Scientist: The target is a bacterial restriction endonuclease, or possibly one domain of it: MIEKVEVESTNTPYEMLESSLEELNVILVDELLEKLKEMDFFKFEDVVLELLVKLGYGGSKETAKQNTKRTGDGGIDGIINADRLGLNKIFVQAKRWSNTSVGRPEIQKFAGALDGFGGSNGIFITTSSFSKDAYEYVKLLPNKNIVLINGQQLAQYMIEVGLGVSVEKVYEVKKLDLDYFIEE

The starting design is a 63-residue minibinder: MSDAEYQFGIPIFKTLARIFKKNKPSPEEAEIAFDQFVLIARRKGDEEQAKEIERELEEILAQ

Modelled complex:
């Protein structure tokens, strides 16, 4: 068996540290995404709403969850506030899919659901990916703004805000205190 | 219909920009992701914000 042969590197220790941190992040993203795909669907919806609150929407998790209890119709999993006064609503749908890309038909259904609520701003989140046609369809919608968040991005956002993850270890990088060594 | 103190997409965009500075994306990934927020900014007539987003994309692509 032949492992990958690597060319001798001239990377600085700082570059190697950054590369290692990126690799650890990739591993954590994969682990988190697997947990998201395994969890109960209704709990997954709660995680998505909590993420959006931690990103700065909705004011509180409880307000966001109260709005979900009023959506008895398929196609919308939650409604959050875009502003503190509650004047602008954001409609949320989450699809926990394992290996299937989310295509244009699913985005079209979401857009139609927005029409039923009179909404124009939506976030569609999946644990999988979106097809190229899904991104292109969103660009064609003149009266709706829909942000698509794929599974890799979902996990990265959760890691960034500390949702579903915790600090394992902290490394400090120190430098010379040149002021301590001041000469005339 | 009001642009109150929260703007749709901006909290997501700011978080994404921080992520991409730490975990460098492919050019295609960065362009697809940031294009969503440029479009939103331009649809509401905020050309200054659109230009800021485009500038941040160029910085990320240049790293």
């Amino acid at each position: 068996m032949i492992e990958k042969v690597e060319v001798e590197s001239t990377n600085t220790p700082y570059e190697m540290l950054e590369s290692s941190l990126e690799e650890l992040n990739v591993i954590l993203v994969d682990e988190l995404l697997e947990k998201l795909k395994e969890m109960d669907f209704f709990k997954f919806e709660d995680v998505v709403l909590e993420l959006l609150v931690k990103l700065g929407y909705g004011g509180s998790k409880e307000t966001a969850k109260q709005n979900t209890k009023r959506t008895g119709d398929g196609g919308i999993d939650g409604i959050i506030n875009a502003d503190r006064l509650g004047l602008n609503k954001i409609f949320v749908q989450a699809k926990r899919w394992s290996n299937t890309s989310v295509g244009r038909p699913e985005i079209q259904k979401f857009a139609g659901a927005l029409d039923g609520f009179g909404g124009s701003n939506g976030i569609f989140i999946t644990t999988s990916s979106f097809s190229k046609d899904a991104y292109e369809y969103v660009k064609l919608l003149p009266n709706k703004n829909i942000v698509l968040i794929n599974g890799q991005q979902l996990a990265q956002y959760m890691i960034e805000v500390g949702l579903g993850v915790s600090v394992e270890k902290v490394y400090e990088v120190k430098k010379l205190d040149l002021d301590y060594f001041i000469e005339e | 219909m009001s642009d109150a103190e929260y703007q749709f997409g901006i909290p997501i965009f700011k978080t994404l920009a921080r992520i991409f500075k730490k975990n460098k994306p492919s050019p295609e990934e960065a362009e697809i992701a940031f294009d969503q927020f440029v479009l939103i900014a331009r649809r509401k007539g905020d050309e200054e914000q659109a230009k800021e987003i485009e500038r941040e994309l160029e910085e990320i692509l240049a790293q």

Where does it sit?

Colleague: Its first helix lies against target Leu55, Tyr57, Tyr157 and Glu160, and reaches the strand residues Ile90, Ile123 and Val147. Its second helix meets target Tyr135, Lys139 and the stretch from Leu141 to Leu148. All structures and outcomes here are computed, with no measurement behind them. Each step makes replacements in the best binder so far, the template.

Scientist: The first step takes Tyr6 to Phe and Arg43 to Lys. Tyr6, in the first helix, rests on target Asp83 and Arg84. Arg43, in the second, hydrogen bonds to Asn145 and the backbone of Lys139, Leu141 and Lys144. What is the impact on binding?

Colleague: Positive, the prediction says, so this becomes the template. Phe6 lies against target Ala82, Asn88 and Ile90, while Lys43 retains the bonds to Leu141 and Lys144. Losing the hydroxyl may suit that less polar patch, but neither replacement can be credited separately.

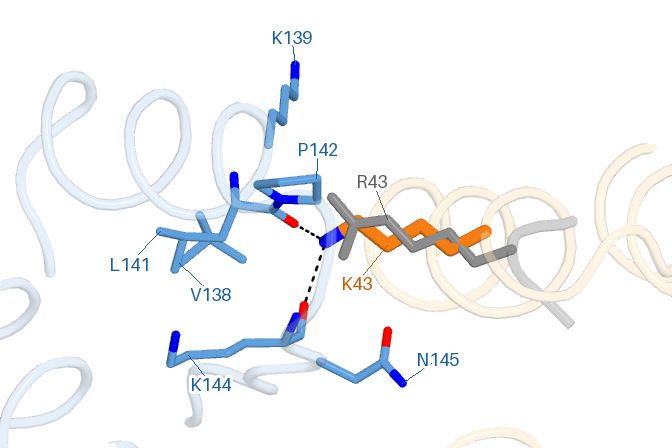
Arg43 to Lys near target Leu141, Lys144 and Asn145, with the old side chain gray, the new one orange and target residues blue. Throughout, dashed lines are the polar contacts of just the one model drawn; the text counts only contacts that most of the models share.

Scientist: Leu39, in the second helix, leans on target Lys139. With Leu39 to Met, how would the binder fare?

Colleague: Likely on par with the template, which stays. Met only grazes Lys139, so close packing here seems to matter little.

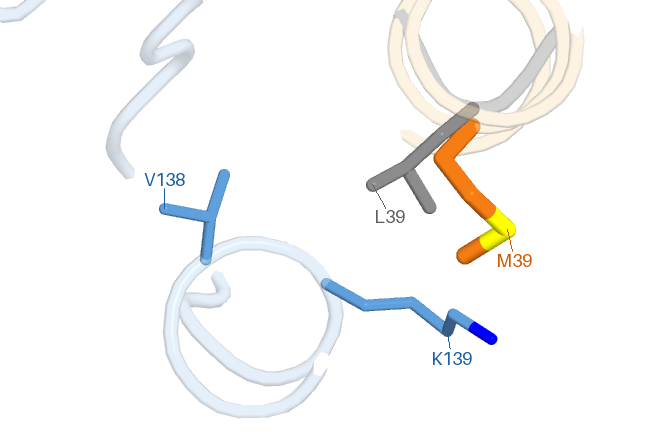
Leu39 to Met beside target Val138 and Lys139.

Scientist: Gly9, in the first helix, makes a backbone hydrogen bond to target Tyr57. Does Gly9 to Tyr improve, impair or maintain binding?

Colleague: It is predicted to improve it, and is carried forward. The pose shifts. Tyr9 nestles against target Ile90, Asn121, Ile123 and Val147 and hydrogen bonds to the backbone of Gly122 and Asn145. Binder Phe8, which covered that patch in the starting design, now lies toward Tyr57 and Ile80. Phe6 loses its contacts, while binder Ser2, Ala4 and Glu5 reach Asn88. Tyrosine probably fits because it offers a ring to nonpolar side chains and a hydroxyl to exposed backbone.

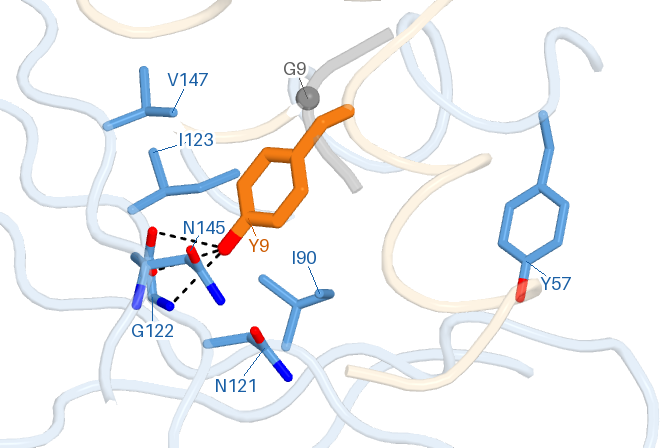
Gly9 to Tyr among target Tyr57, Ile90, Gly122, Ile123, Asn145 and Val147.

Scientist: Further along that helix, Arg18 forms a salt bridge with target Glu160. What effect does Arg18 to Lys have?

Colleague: Negligible, most likely, so it isn't kept. Lysine, also positive, preserves the bridge and rests against Glu160.

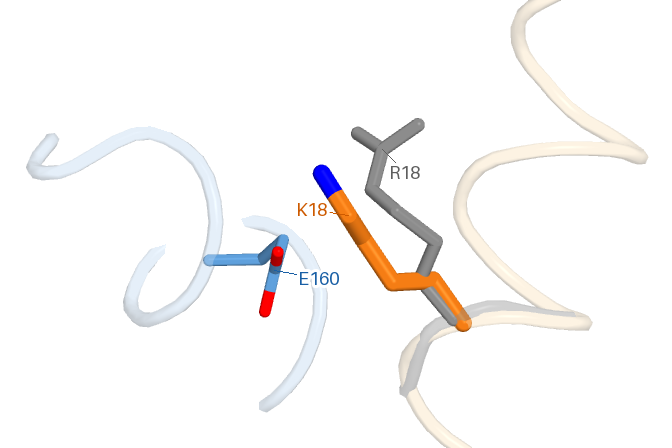
Arg18 to Lys opposite target Glu160.

Scientist: Lys22, a turn later, also pairs with target Glu160. How would Lys22 to Ser compare with the template?

Colleague: They are predicted to be level, and the template stands. Serine gives up the bridge and merely brushes target Glu22, which suggests the pairing is dispensable.

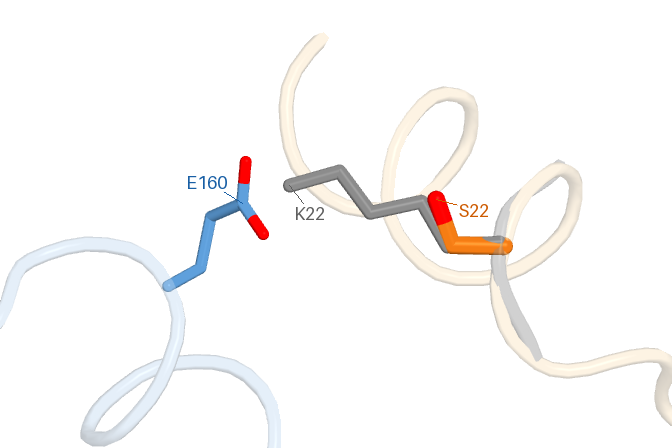
Lys22 to Ser, shown with target Glu160.

Scientist: Take the same bridging residue from Lys22 to Arg. Does binding improve, weaken or hold?

Colleague: It likely holds, and Lys stays. Arginine bridges to target Glu160 too, with no apparent advantage.

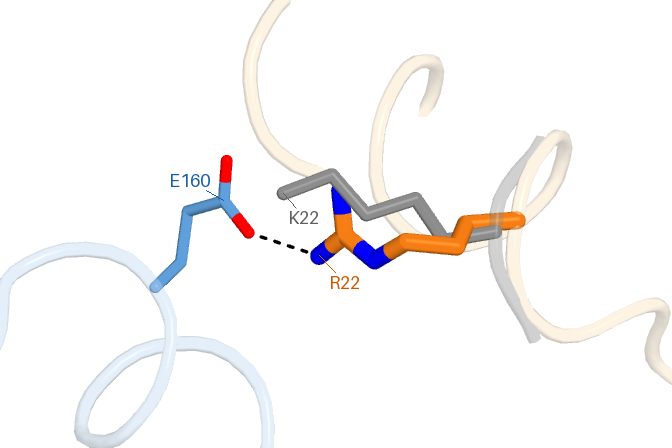
Lys22 to Arg, shown with target Glu160.

Scientist: Lys43 bonds to the backbone of target Leu141 and Lys144 and touches Pro142. How would you describe the impact of Lys43 to Glu?

Colleague: Negligible in the prediction, so the template is unchanged. Glutamate cannot donate hydrogen bonds to backbone carbonyls, and has only a faint contact with target Asn145. Those bonds are evidently not essential.

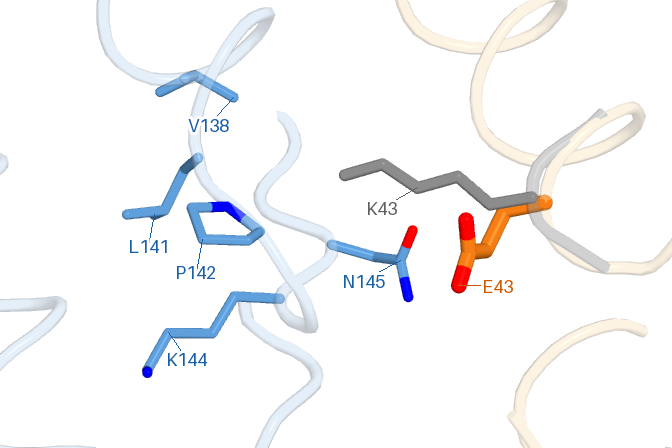
Lys43 to Glu by target Leu141, Pro142, Lys144 and Asn145.

Scientist: Arg18 to Glu reverses a charge paired with target Glu160. How would that binder fare?

Colleague: Likely as well as the template, which remains. Glu18 hardly meets Glu160. Water may screen charges here, making a bridge worth little.

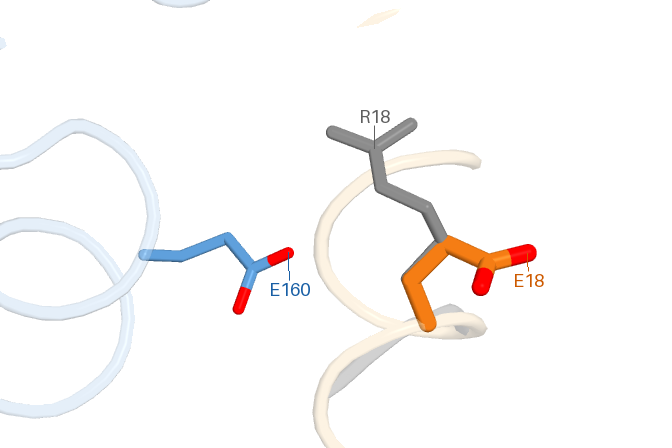
Arg18 to Glu opposite target Glu160.

Scientist: Now Ala33 to Val with Lys43 to Met, both in the second helix. Ala33 skims target Gln153, and Lys43 holds the backbone of Leu141 and Lys144. Is binding improved, impaired or maintained?

Colleague: Likely impaired, so both are dropped. Val33 still only skims Gln153, which gains a hydrogen bond from binder Glu29. Met43 loses the backbone bonds, but so does the tolerated Glu43. Valine's poor fit to helices or methionine's nonpolar character could be responsible, and this step cannot separate them.

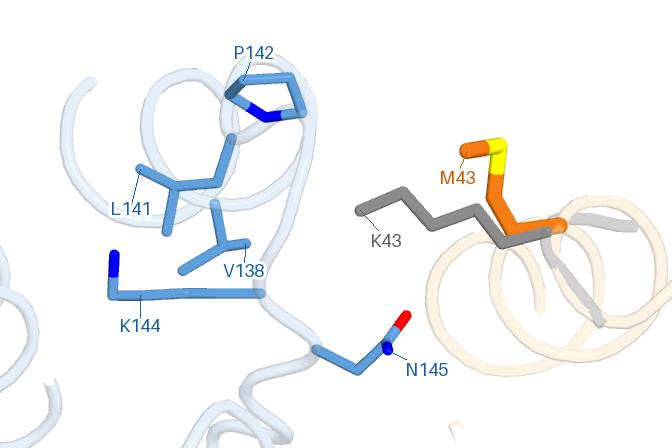
Lys43 to Met by target Leu141, Pro142, Lys144 and Asn145.

Scientist: In the loop between the binder's helices, Asn23 touches target Asn25, and Lys24 just reaches target Glu22. What do Asn23 to Ser and Lys24 to His do together?

Colleague: The predicted effect is negative, and neither is kept. His24 hydrogen bonds to Glu22, but Ser23 leaves Asn25. Far away, binder Ser2, Ala4 and Glu5 lose target Asn88 as other contacts form. The loop may influence how the first helix sits, though the cause is unclear.

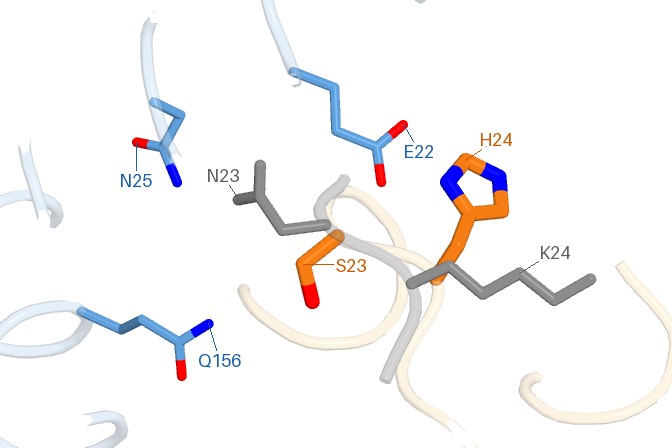
Asn23 to Ser and Lys24 to His near target Glu22, Asn25 and Gln156.

Scientist: Gln36, in the second helix, lies against target Tyr135, Val147 and Leu148 and bonds to the Leu148 backbone. Where would Gln36 to Asn leave the binder?

Colleague: Probably even with the template, so Gln stays. The shorter amide bonds to the backbone of target Ile146 instead, and binder Tyr9 and Lys43 add contacts with Asn145. Either amide seems able to satisfy this strand.

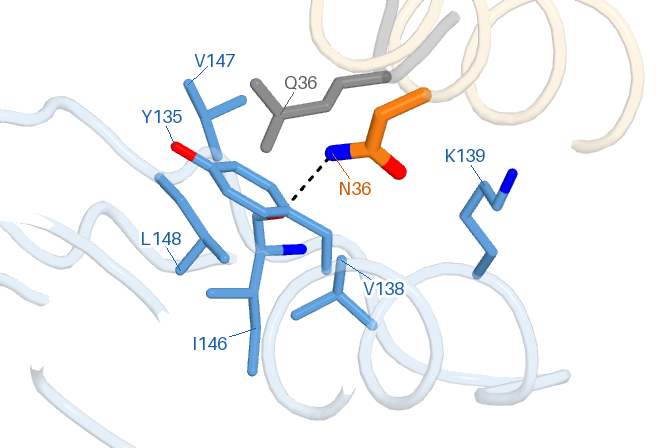
Gln36 to Asn alongside target Tyr135, Ile146, Val147 and Leu148.

Scientist: A turn later, Ile40 sits against target Asn145. Does Ile40 to Glu strengthen, weaken or maintain binding?

Colleague: It is predicted to weaken it severely, and is discarded. No reliable pose emerges, so there are no new contacts to interpret. Plausibly, a charge here would be cut off from water without a partner.

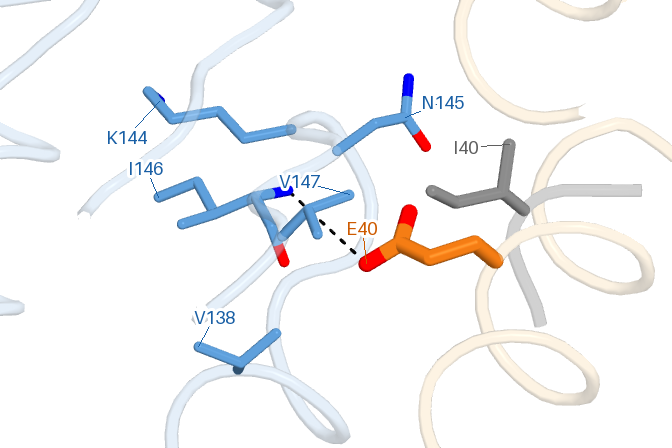
Ile40 to Glu, shown with target Val138, Asn145 and Val147.

Scientist: In the first helix, Ala4 rests on target Asn88, and Phe20 grazes Gln153 and Gln156. What is the impact of Ala4 to Tyr with Phe20 to His?

Colleague: Negative, most likely, so the template stays. Tyr4 hydrogen bonds to target Pro142, Asn143 and Asn145, but binder Ser2 and Glu5 leave Asn88, and His20 has no lasting target contact. The rearranged helix tip or the loss of Phe20's nonpolar bulk may outweigh the added bonds.

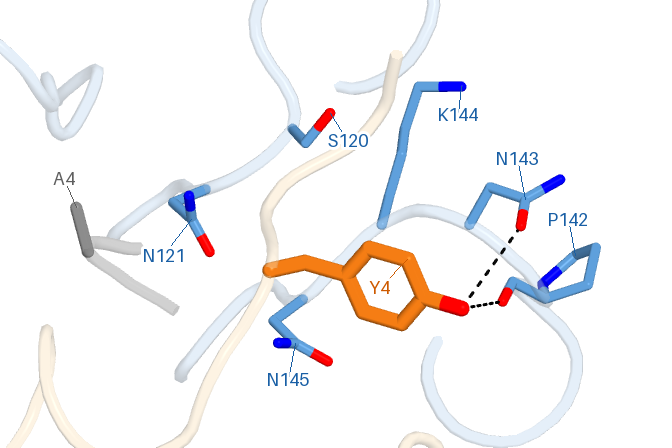
Ala4 to Tyr near target Pro142, Asn143 and Asn145, with the old binder laid onto the new pose.

Scientist: Lys22 to Asp changes the residue bridging to target Glu160. How would that compare?

Colleague: Likely on par with the template, which stands. Asp22 sits near Glu160, like charge beside like, without evident cost. As with Ser and Arg, charge here seems unimportant.

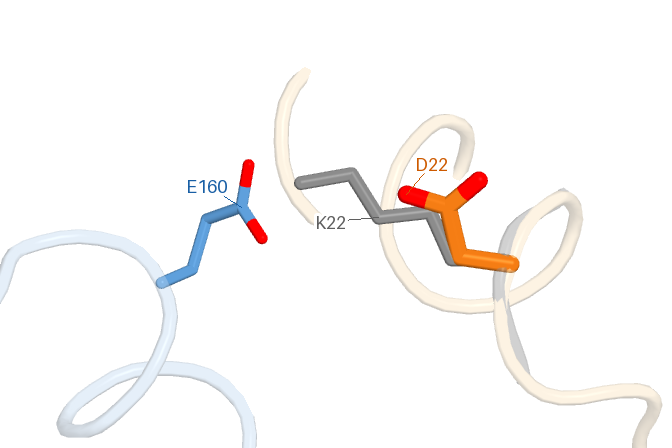
Lys22 to Asp, shown with target Glu160.

Scientist: Next come Glu5 to Val and Pro11 to Glu, in the first helix. Glu5 touches target Asn88 and Ile90 and hydrogen bonds to Asn121, while Pro11 rests on Gly56. Is binding improved, impaired or maintained?

Colleague: Likely maintained, and neither is adopted. Val5 lies against Ile90 and Asn121 without the hydrogen bond, and Glu11 still meets Gly56. Binder Phe8 and Ile40 gain contacts with target Leu52 and Val147 respectively, which may compensate.

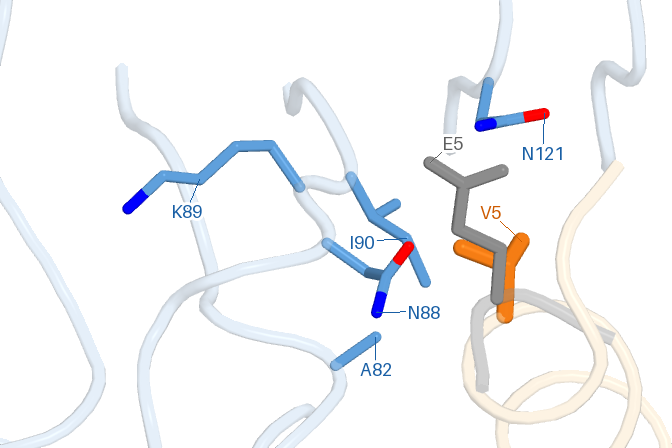
Glu5 to Val near target Asn88, Ile90 and Asn121.

Scientist: Consider Glu5 to Trp with Lys43 to His. Glu5 contacts target Asn88, Ile90 and Asn121, and Lys43 the loop from Leu141 to Lys144. What is the effect?

Colleague: Negative, by the prediction, so both are set aside. The new side chains give up those contacts for target Asn145, Trp5 by packing and His43 by a hydrogen bond. Tryptophan may be too bulky for the space Glu or Val occupies, but histidine could share the blame.

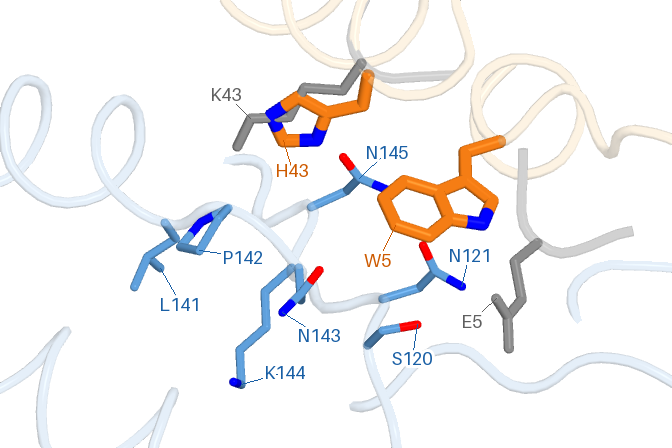
Glu5 to Trp and Lys43 to His around target Asn121, Pro142 and Asn145, with the old binder laid onto the new pose.

Scientist: Phe37, in the second helix, covers target Val147. How would the binder fare with Phe37 to Ile?

Colleague: Likely worse than the template, so Phe stays. Ile37 makes no consistent contact with the target, and binder Gln36 loses Tyr135. Being nonpolar seems insufficient without the ring's reach.

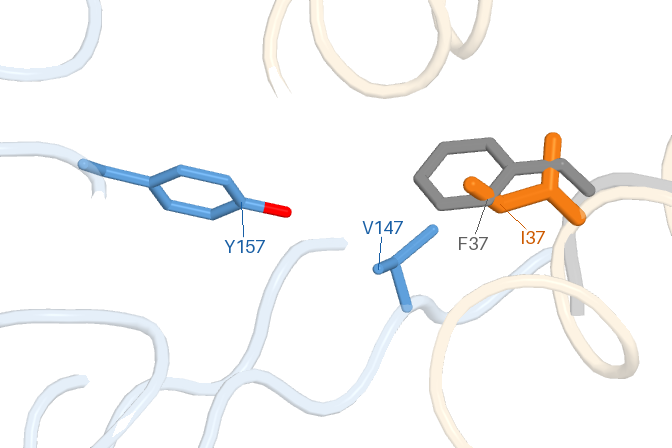
Phe37 to Ile, shown with target Val147 and Tyr157.

Scientist: In the first helix, Phe8 sits among target Gly56, Tyr57, Ile80, Ala82 and Ile90. Ile12 lies on Leu55 and Tyr157, with a backbone bond to the latter. Do Phe8 to His and Ile12 to Glu improve, impair or maintain binding?

Colleague: They are predicted to impair it greatly, and are not kept. The pose moves, and the helix tip leaves target Asn88. His8 bonds to the Ala82 backbone and Glu12 to Tyr57. Polar bonds probably cannot repay the lost nonpolar packing, though each replacement's share is unknown.

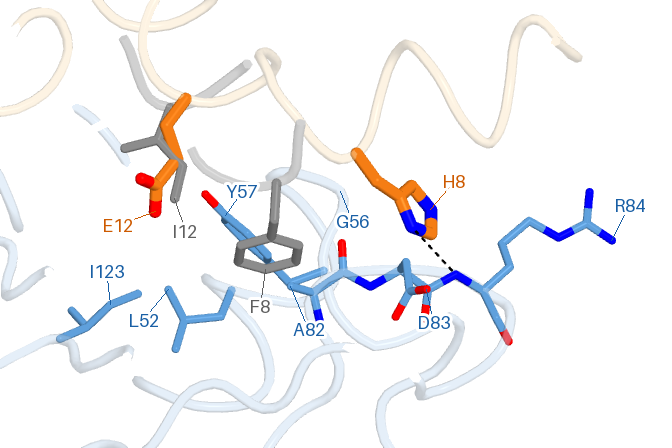
Phe8 to His and Ile12 to Glu near target Gly56, Tyr57, Ala82 and Ile123.

Scientist: Which design comes out best?

Colleague: The template with Tyr6 to Phe, Gly9 to Tyr and Arg43 to Lys, whose confidently modelled interface is predicted to be far better than the start's: MSDAEFQFYIPIFKTLARIFKKNKPSPEEAEIAFDQFVLIARKKGDEEQAKEIERELEEILAQ

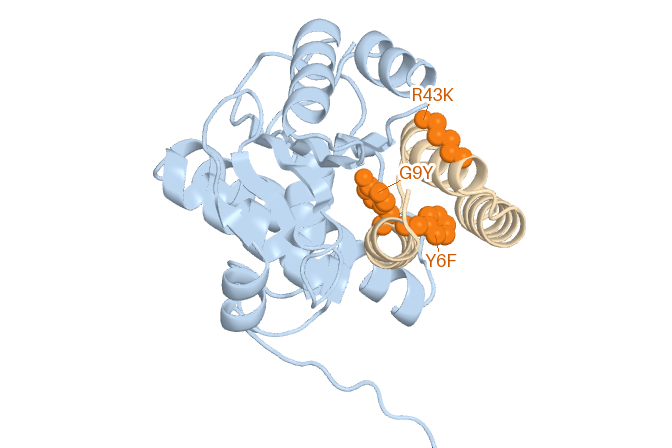
The whole final complex, with the target pale blue, the binder pale orange and side chains that differ from the start as orange spheres.

Scientist: So what does this target want from a binder?

Colleague: The predictions favor a largely nonpolar core drawn from both helices. Binder Tyr9 covers target Ile90, Ile123 and Val147 while bonding to nearby backbone. Phe37 reaches Val147, and Ile40 lies against Asn145. Phe8 and Ile12 also appear to carry the interface, though they are only changed as a pair. At binder position 36, either amide can meet the target strand.

There is more freedom elsewhere. Charges at binder positions 18 and 22 can each be reversed, position 39 accepts Leu or Met, and position 43 accepts Lys or Glu. The predictions argue against a charge at 40, polar residues at 8 and 12 together, and Ile in place of the ring at 37. More tentatively, they discourage large rings at 4 or 5 and the paired loop replacements. They favor preserving close packing over adding hydrogen bonds at its expense.